# Fitting a nanobody to a mycobacterial VapC toxin

The surface this nanobody covers combines helices, a short strand and a loop rich in acidic residues, with hydrophobic side chains in between. It belongs to a VapC family toxin from a type II toxin-antitoxin system in Mycobacteriales. The complexes here are computer models, and every outcome is a prediction drawn from them, not a measurement.

Target sequence: MGSNGLLDTSVLFSLDEIDPDELPDSWSISAITLAEIQAGPAAAKDPVEVARRANQAHVISELVDCIPFDARAAHAYAVIYAAVIQSGRKPARRAFDLLIASCAMAEGLDLYTRNPADFRGLEELIRIVAI

Starting nanobody: QVQLVESGGGSVQAGGSLRLSCVASGDTRRIISYGWFRQAPGKEREGVAALDLIIDKTYYADSVKGRFTVSLDNAKNTVYLQMNSLKPEDTALYYCAAARNILGRDIYESKVDYWGQGTQVTVSA

A model of the two together, with the target as the first chain:
């Protein structure tokens, strides 16, 4: 098996814009990303977008492997939180991103993102792949 | 762990139609894309059509746009290729493909994880 990675929410929402060769050979999402997707229909402003987001959430939940946020991820979060503080940044502003990174760290997965700046300071802890 | 079985190939005169079927079985939960590829004698295999399930889009090679349609019946785990207005240059061995990744607008063969055995389509002038 070739490369294996965790896609953050930004990559998942941009799959139609990404060259497939930039994606890992296999990938999963975290439960945090799944939660963001499941919340999407309620945040939509019109019925067409509600339906589109509901369909997207359904397809992703059926087809995509989901990494839970469990106690191992919670332990990883402590390390990640400390690294963010040490870098001079406020963890609360990036809470969902840090929980996603915690899942990646706990599972030893590379983290694929369109927004590597959101993970600045974590490069010694997890491999961040900008695509 | 995924098996793909094609059917529906055959011989037809130019201008005719055929519908290929591909039944997917096994652990199909992680299949994100299905596609059809073809290989004409003496040529390299080329992507014909793809269906990316997460994106909910279909893609086609330029040579078949407007004539071929790919679709999926989820209840039957069956992928179809409807081929209309067939031309002699469509003569090829047609393969069903499945991938645990997106195939994209260029229908990347390198992303395919599972292949069918192929079904022959012959279009006579």
């Amino acid at each position: 098996m070739g490369s294996n990675g965790l896609l953050d929410t930004s990559v998942l929402f941009s799959l139609d814009e990404i060259d497939p060769d930039e994606l890992p050979d296999s990938w999963s999402i975290s439960a945090i990303t799944l939660a963001e997707i499941q919340a999407g229909p309620a945040a939509a402003k019109d019925p067409v977008e509600v339906a589109r987001r509901a369909n997207q959430a359904h397809v992703i939940s059926e087809l995509v492997d989901c990494i839970p946020f469990d106690a191992r991820a919670a332990h990883a979060y402590a390390v990640i939180y400390a690294a963010v503080i040490q870098s001079g940044r406020k963890p609360a502003r990036r809470a969902f991103d840090l929980l996603i990174a915690s899942c990646a760290m706990a599972e030893g997965l590379d983290l694929y993102t369109r927004n590597p700046a959101d993970f600045r300071g974590l490069e010694e802890l997890i491999r961040i792949v900008a695509i | 762990q995924v098996q793909l079985v094609e059917s529906g190939g055959g011989s037809v005169q130019a201008g005719g139609s055929l519908r290929l079927s591909c039944v997917a079985s096994g652990d199909t939960r992680r299949i994100i894309s299905y596609g059809w590829f073809r290989q004409a004698p003496g040529k390299e295999r080329e992507g014909v059509a793809a269906l990316d399930l997460i994106i909910d889009k279909t893609y086609y090679a330029d040579s078949v746009k407007g004539r071929f349609t790919v679709s999926l019946d989820n209840a039957k785990n069956t992928v179809y290729l409807q081929m209309n207005s067939l031309k002699p240059e469509d003569t090829a061995l047609y393969y069903c493909a499945a991938a645990r990744n997106i195939l994209g607008r260029d229908i990347y063969e390198s992303k395919v994880d599972y292949w069918g055995q192929g079904t022959q389509v012959t279009v006579s002038a």

Numbering runs sequentially along each chain, with no antibody scheme. Each round mutates the baseline, the best binder so far.

## Round 1

Leu53Ile/Lys111Leu changes a CDR2 leucine resting on target Leu63 and a CDR3 lysine that lies against target Pro20 and hydrogen-bonds to its backbone.

With this pair, the binder is predicted to grip far worse, and no reliable pose emerges. Leucine cannot make lysine's side-chain hydrogen bond, though either mutation could be responsible.

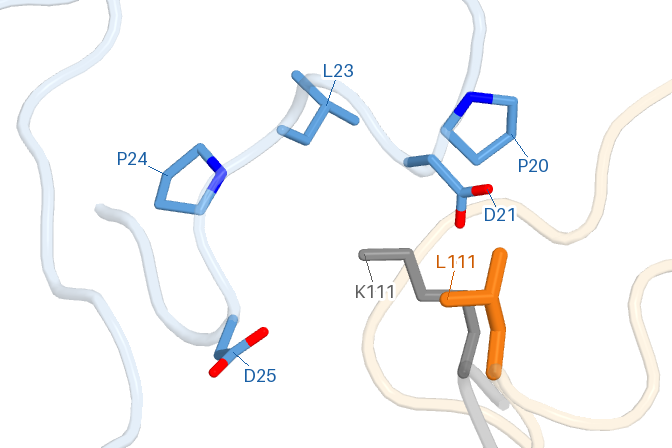
Lys111Leu near target Pro20 and Asp25, with the old side chain gray, the new one orange and target residues blue. In every panel, a dashed line is a polar contact in that particular model; the text goes by what most predictions agree on, which may be fewer bonds.

## Round 2

Ile102Trp/Tyr108Trp enlarges two CDR3 residues. Ile102 nestles against target Leu15, Pro20 and Leu23, while Tyr108 hydrogen-bonds to target Asp19 and touches Pro20 and Asp21.

Compared with the baseline, this produces far looser predicted binding. The model finds no convincing placement, perhaps because there is too little room for the tryptophans.

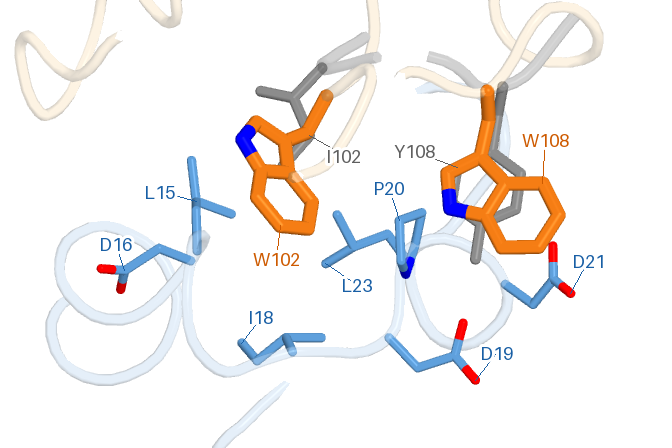
Ile102Trp/Tyr108Trp beside target Leu15, Asp19, Pro20 and Leu23.

## Round 3

In Ile55Val/Arg105Met/Lys111Ser, the original isoleucine contacts target Leu15 and Asp16, the arginine grazes Asp16, and the lysine holds Pro20.

The prediction classes this mutant as strongly affinity-reducing, with no dependable pose. Removing two positive charges near an acidic loop is a plausible cause.

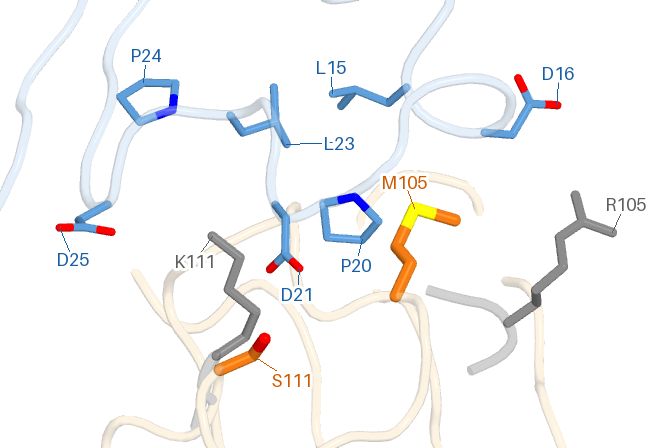
Lys111Ser and Arg105Met, overlaid on the baseline's pose, near target Asp16 and Pro20.

## Round 4

Ile55Pro/Asp56Gln alters neighbors in CDR2. Ile55 leans on target Leu15 and Asp16, and Asp56 has no lasting contact.

The modeled interface is plausibly more stable, and this design becomes the baseline. Pro55 keeps only the Asp16 contact and Gln56 stays free, but binder Lys57 now packs against Asp16, its salt-bridge partner. Proline may stiffen the loop, or losing an aspartate may ease repulsion from the acidic target.

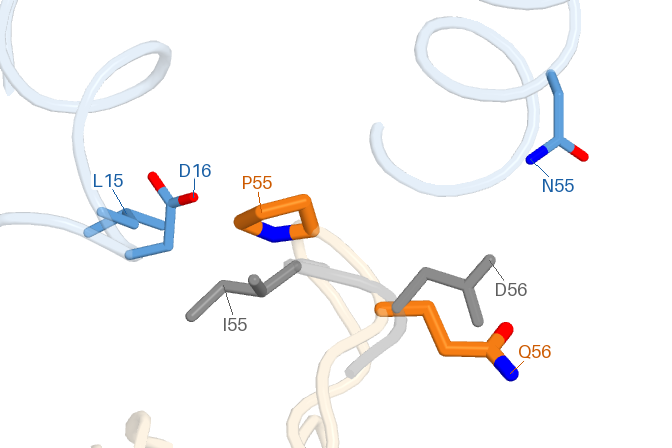
Ile55Pro/Asp56Gln with target Leu15, Asp16 and Asn55.

## Round 5

Arg30Lys changes a CDR1 residue that packs against target Asp65 and forms a salt bridge with it.

The binder is expected to grip about the same, so the baseline stands. Lysine keeps both interactions, suggesting that either positive side chain serves here.

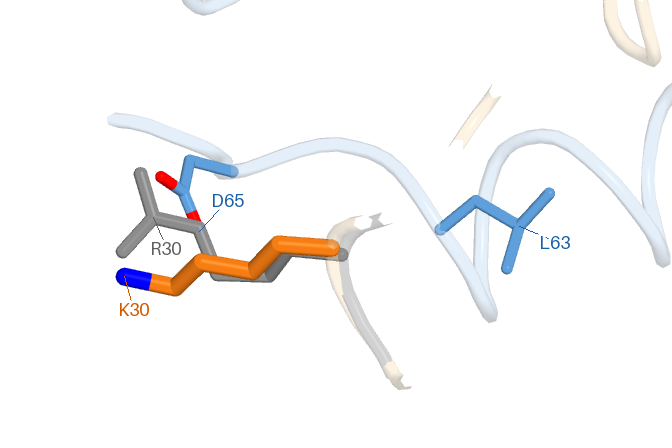
Arg30Lys beside target Leu63 and Asp65.

## Round 6

Leu103Ile reshapes a CDR3 side chain that only brushes target Pro20.

Predicted binding is equivalent, and the mutation is set aside. Ile103 is just as peripheral. Binder Tyr108 loses its contacts with target Asp19, Pro20 and Asp21, at no apparent cost.

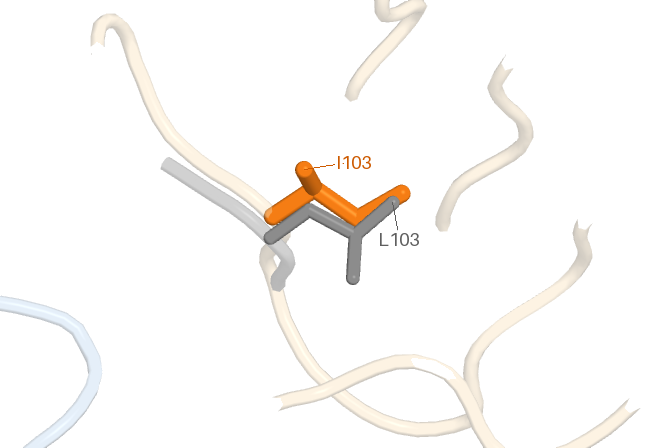
Leu103Ile, with no target residue close enough to be drawn.

## Round 7

Next is Arg29Ser/Pro55Thr/Tyr108Arg. Arg29 skims target Glu62 and Leu63, Pro55 touches Asp16, and Tyr108 lies along Asp19, Pro20 and Asp21, hydrogen-bonding to Asp19.

This mutant is predicted to be affinity-neutral and is not kept. Arg108 forms salt bridges with target Asp19 and Asp21, and Thr55 reaches Leu15. Those gains may be offset elsewhere, as binder Arg30, Ile32 and Ile54 lose packing against target Asp65, Leu63 and Ile60, respectively.

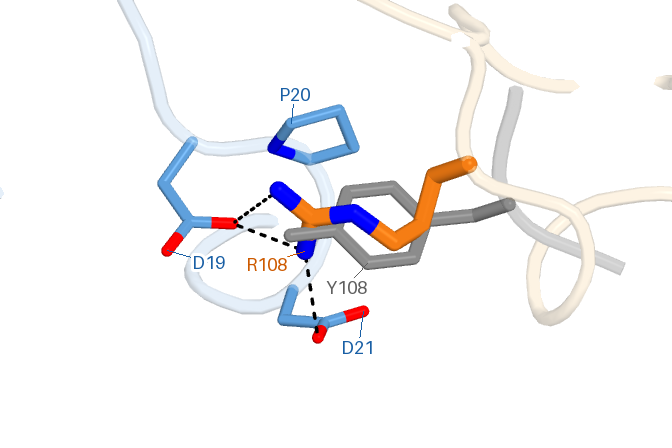
Tyr108Arg beside target Asp19, Pro20 and Asp21.

## Round 8

Arg29His/Pro55Ala/Asn101Gln touches all three CDRs. Arg29 sits at the fringe and Pro55 on target Asp16, while Asn101 hydrogen-bonds to target Trp27 and the backbone of Pro24 and Asp25.

The computed interface is plausibly less stable, so the baseline holds. The longer Gln101 reaches target Leu23 but drops the Asp25 bond, and Ala55 hardly meets Asp16. These losses may outweigh the new contacts, including a salt bridge from binder Lys111 to target Asp21.

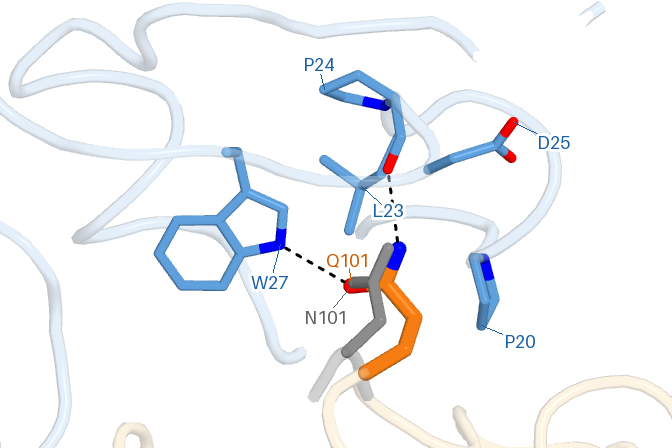
Asn101Gln with target Leu23, Pro24, Asp25 and Trp27.

## Round 9

Ile102Met/Leu103Lys/Arg105Tyr rewrites part of CDR3. Ile102 sits among target Leu15, Pro20 and Leu23, Leu103 grazes Pro20, and Arg105 has no steady partner.

The predicted grip is far worse, without a trustworthy pose, and the mutations are dropped. Flexible methionine may fill the hydrophobic patch less well than branched isoleucine, but its effect is not isolated.

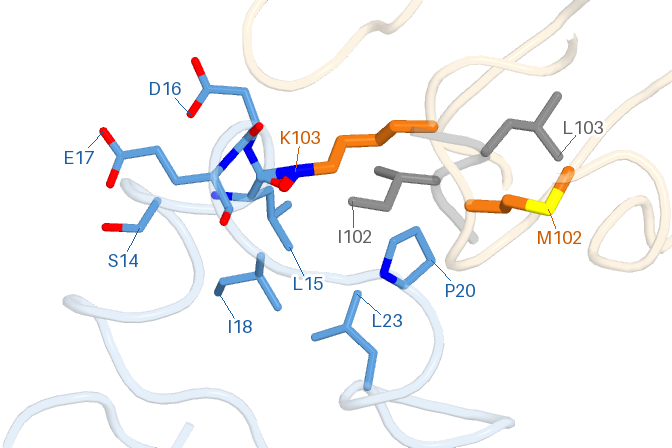
Ile102Met and Leu103Lys near target Leu15, Pro20 and Leu23.

## Round 10

In Asp52Glu/Leu53Phe/Leu103Ile, Asp52 starts with no stable contact, Leu53 rests on target Leu63, and Leu103 brushes Pro20.

The trio produces far tighter predicted binding and becomes the baseline. Phe53 stays on Leu63, perhaps covering it more fully, while Glu52 and Ile103 remain marginal. In CDR3, Tyr108 loses contacts, but Ser110 hydrogen-bonds to target Asp21, and Lys111 engages the Leu23 backbone and Asp25. Leu103Ile alone was neutral, which points to the CDR2 mutations or the combination.

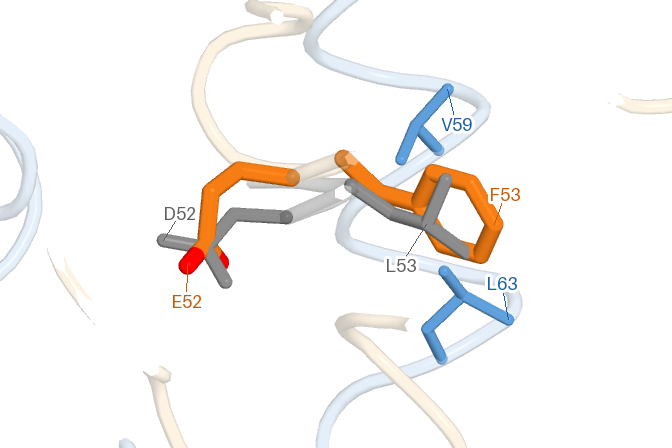
Leu53Phe and Asp52Glu near target Val59 and Leu63.

## Round 11

Asp106His replaces a CDR3 aspartate that makes no consistent contact with the target.

The prediction is affinity-enhancing, and the baseline moves to this design. His106 only skims target Asp19, but binder Ile102 now reaches target Ile18, and Arg105 packs against Glu17 and hydrogen-bonds to its backbone. Removing a negative charge probably lets CDR3 settle closer to the acidic loop.

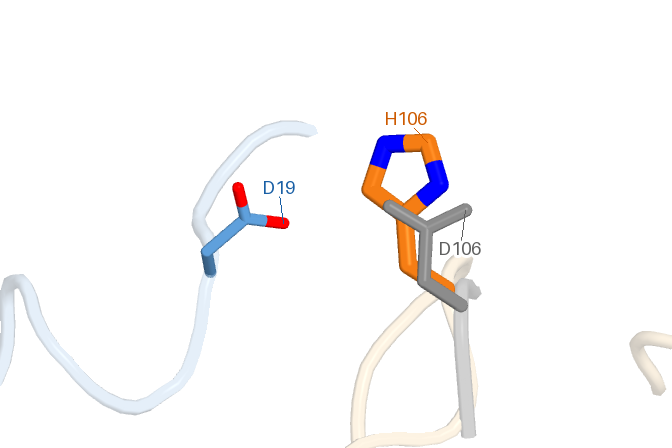
Asp106His beside target Asp19.

## Round 12

Phe53Leu/Ile54Val shrinks two CDR2 residues. Phe53 covers target Leu63, and Ile54 spans Leu15 and Ile60.

The modeled interface is plausibly far less stable, and neither mutation is kept. Leu53 still meets Leu63, but Val54 no longer reaches Leu15. CDR3 also gives up contacts, including the salt bridge from Arg105 to target Asp19. Smaller side chains seem to underfill this hydrophobic surface.

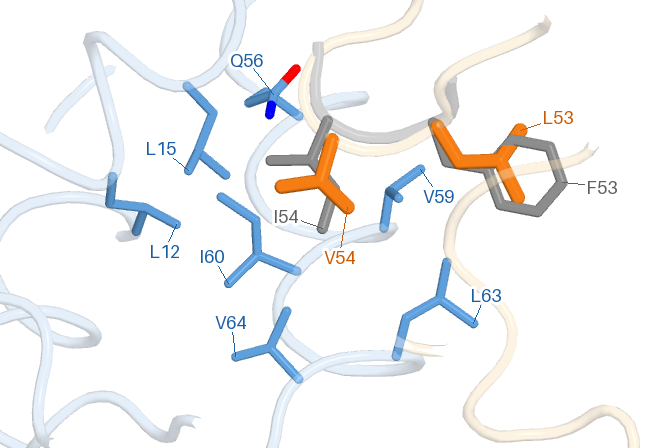
Ile54Val and Phe53Leu with target Leu15, Ile60 and Leu63.

## Round 13

Tyr108Phe/Ser110Arg removes two hydroxyl groups. Tyr108 now lies against target Asp19 and Pro20, and Ser110 hydrogen-bonds to Asp21.

This binder is predicted to grip far worse and is discarded. No credible pose shows why, but arginine may be too bulky for position 110 despite its complementary charge.

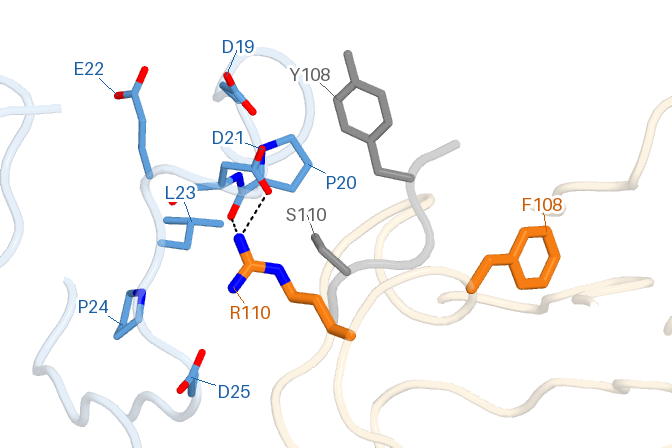
Ser110Arg and Tyr108Phe near target Asp19, Pro20 and Asp21.

## Round 14

In Pro55Asn/Asn101Ile/Ile102Met, Pro55 touches target Asp16, Asn101 bonds to Pro24, Asp25 and Trp27, and Ile102 contacts Leu15, Ile18, Pro20 and Leu23.

Computed binding is far looser, with no settled pose, so the baseline stays. Isoleucine cannot supply asparagine's side-chain hydrogen bonds, and Met102 again appears in a poor variant, though neither is tested alone.

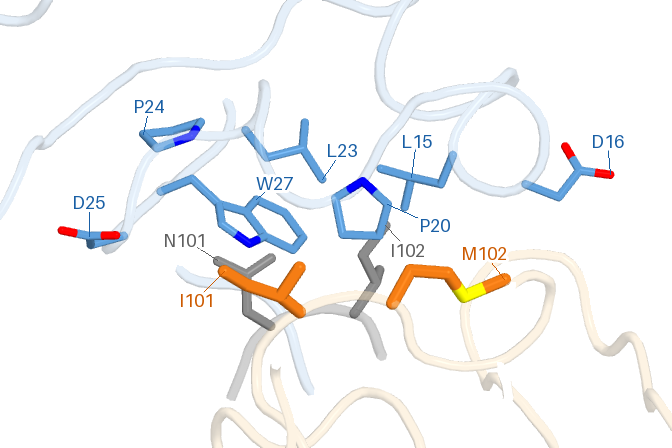
Ile102Met and Asn101Ile with target Leu15, Leu23, Pro24 and Trp27.

## Round 15

Pro55Phe/Tyr108Ile changes the proline on target Asp16 and the tyrosine on Asp19 and Pro20.

The mutant is predicted to be strongly affinity-reducing and is not adopted. Phe55 adds target Phe13 and Leu15, but Ile108 keeps only Pro20, and binder Ile102 and Arg105 lose target Ile18 and Glu17, respectively. Extra CDR2 packing apparently cannot make up for a loosened CDR3.

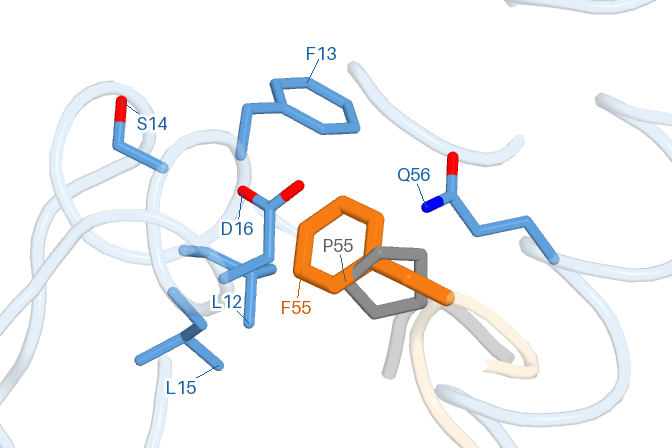
Pro55Phe near target Phe13, Leu15 and Asp16.

## What this target wants

The best design comes from round 11 and carries Asp52Glu/Leu53Phe/Ile55Pro/Asp56Gln/Leu103Ile/Asp106His. It is predicted to bind far better than the start, with a confidently modeled interface.

Final nanobody: QVQLVESGGGSVQAGGSLRLSCVASGDTRRIISYGWFRQAPGKEREGVAALEFIPQKTYYADSVKGRFTVSLDNAKNTVYLQMNSLKPEDTALYYCAAARNIIGRHIYESKVDYWGQGTQVTVSA

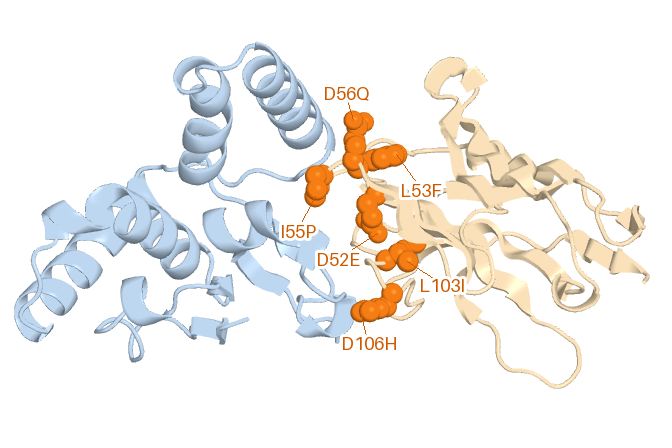
The final complex, with the target pale blue, the binder pale orange and side chains that differ from the start as orange spheres.

The predictions favor well-fitted hydrophobic side chains: binder Phe53 on target Leu63, Ile54 on Leu15 and Ile60, Ile32 on Trp27 and Leu63, and Ile102 among Leu15, Ile18, Pro20 and Leu23.

Around these, they favor positive charges facing the target's acids: Arg30 or lysine at Asp65, Lys57 at Asp16, Arg105 at Asp19 and Lys111 at Asp25. Short polar residues suit binder positions 101 and 110, where asparagine bonds to target Trp27 and nearby backbone, and serine to Asp21. The best design also has Pro55 on target Asp16 and Tyr108 along Pro20, though threonine and arginine there are tolerated in one combination.

The models argue against aspartate at binder position 106, and possibly 56. Shrinking residues 53 and 54, or replacing Asn101, Ile102 or Lys111, also looks risky, although that evidence comes entirely from combined mutations.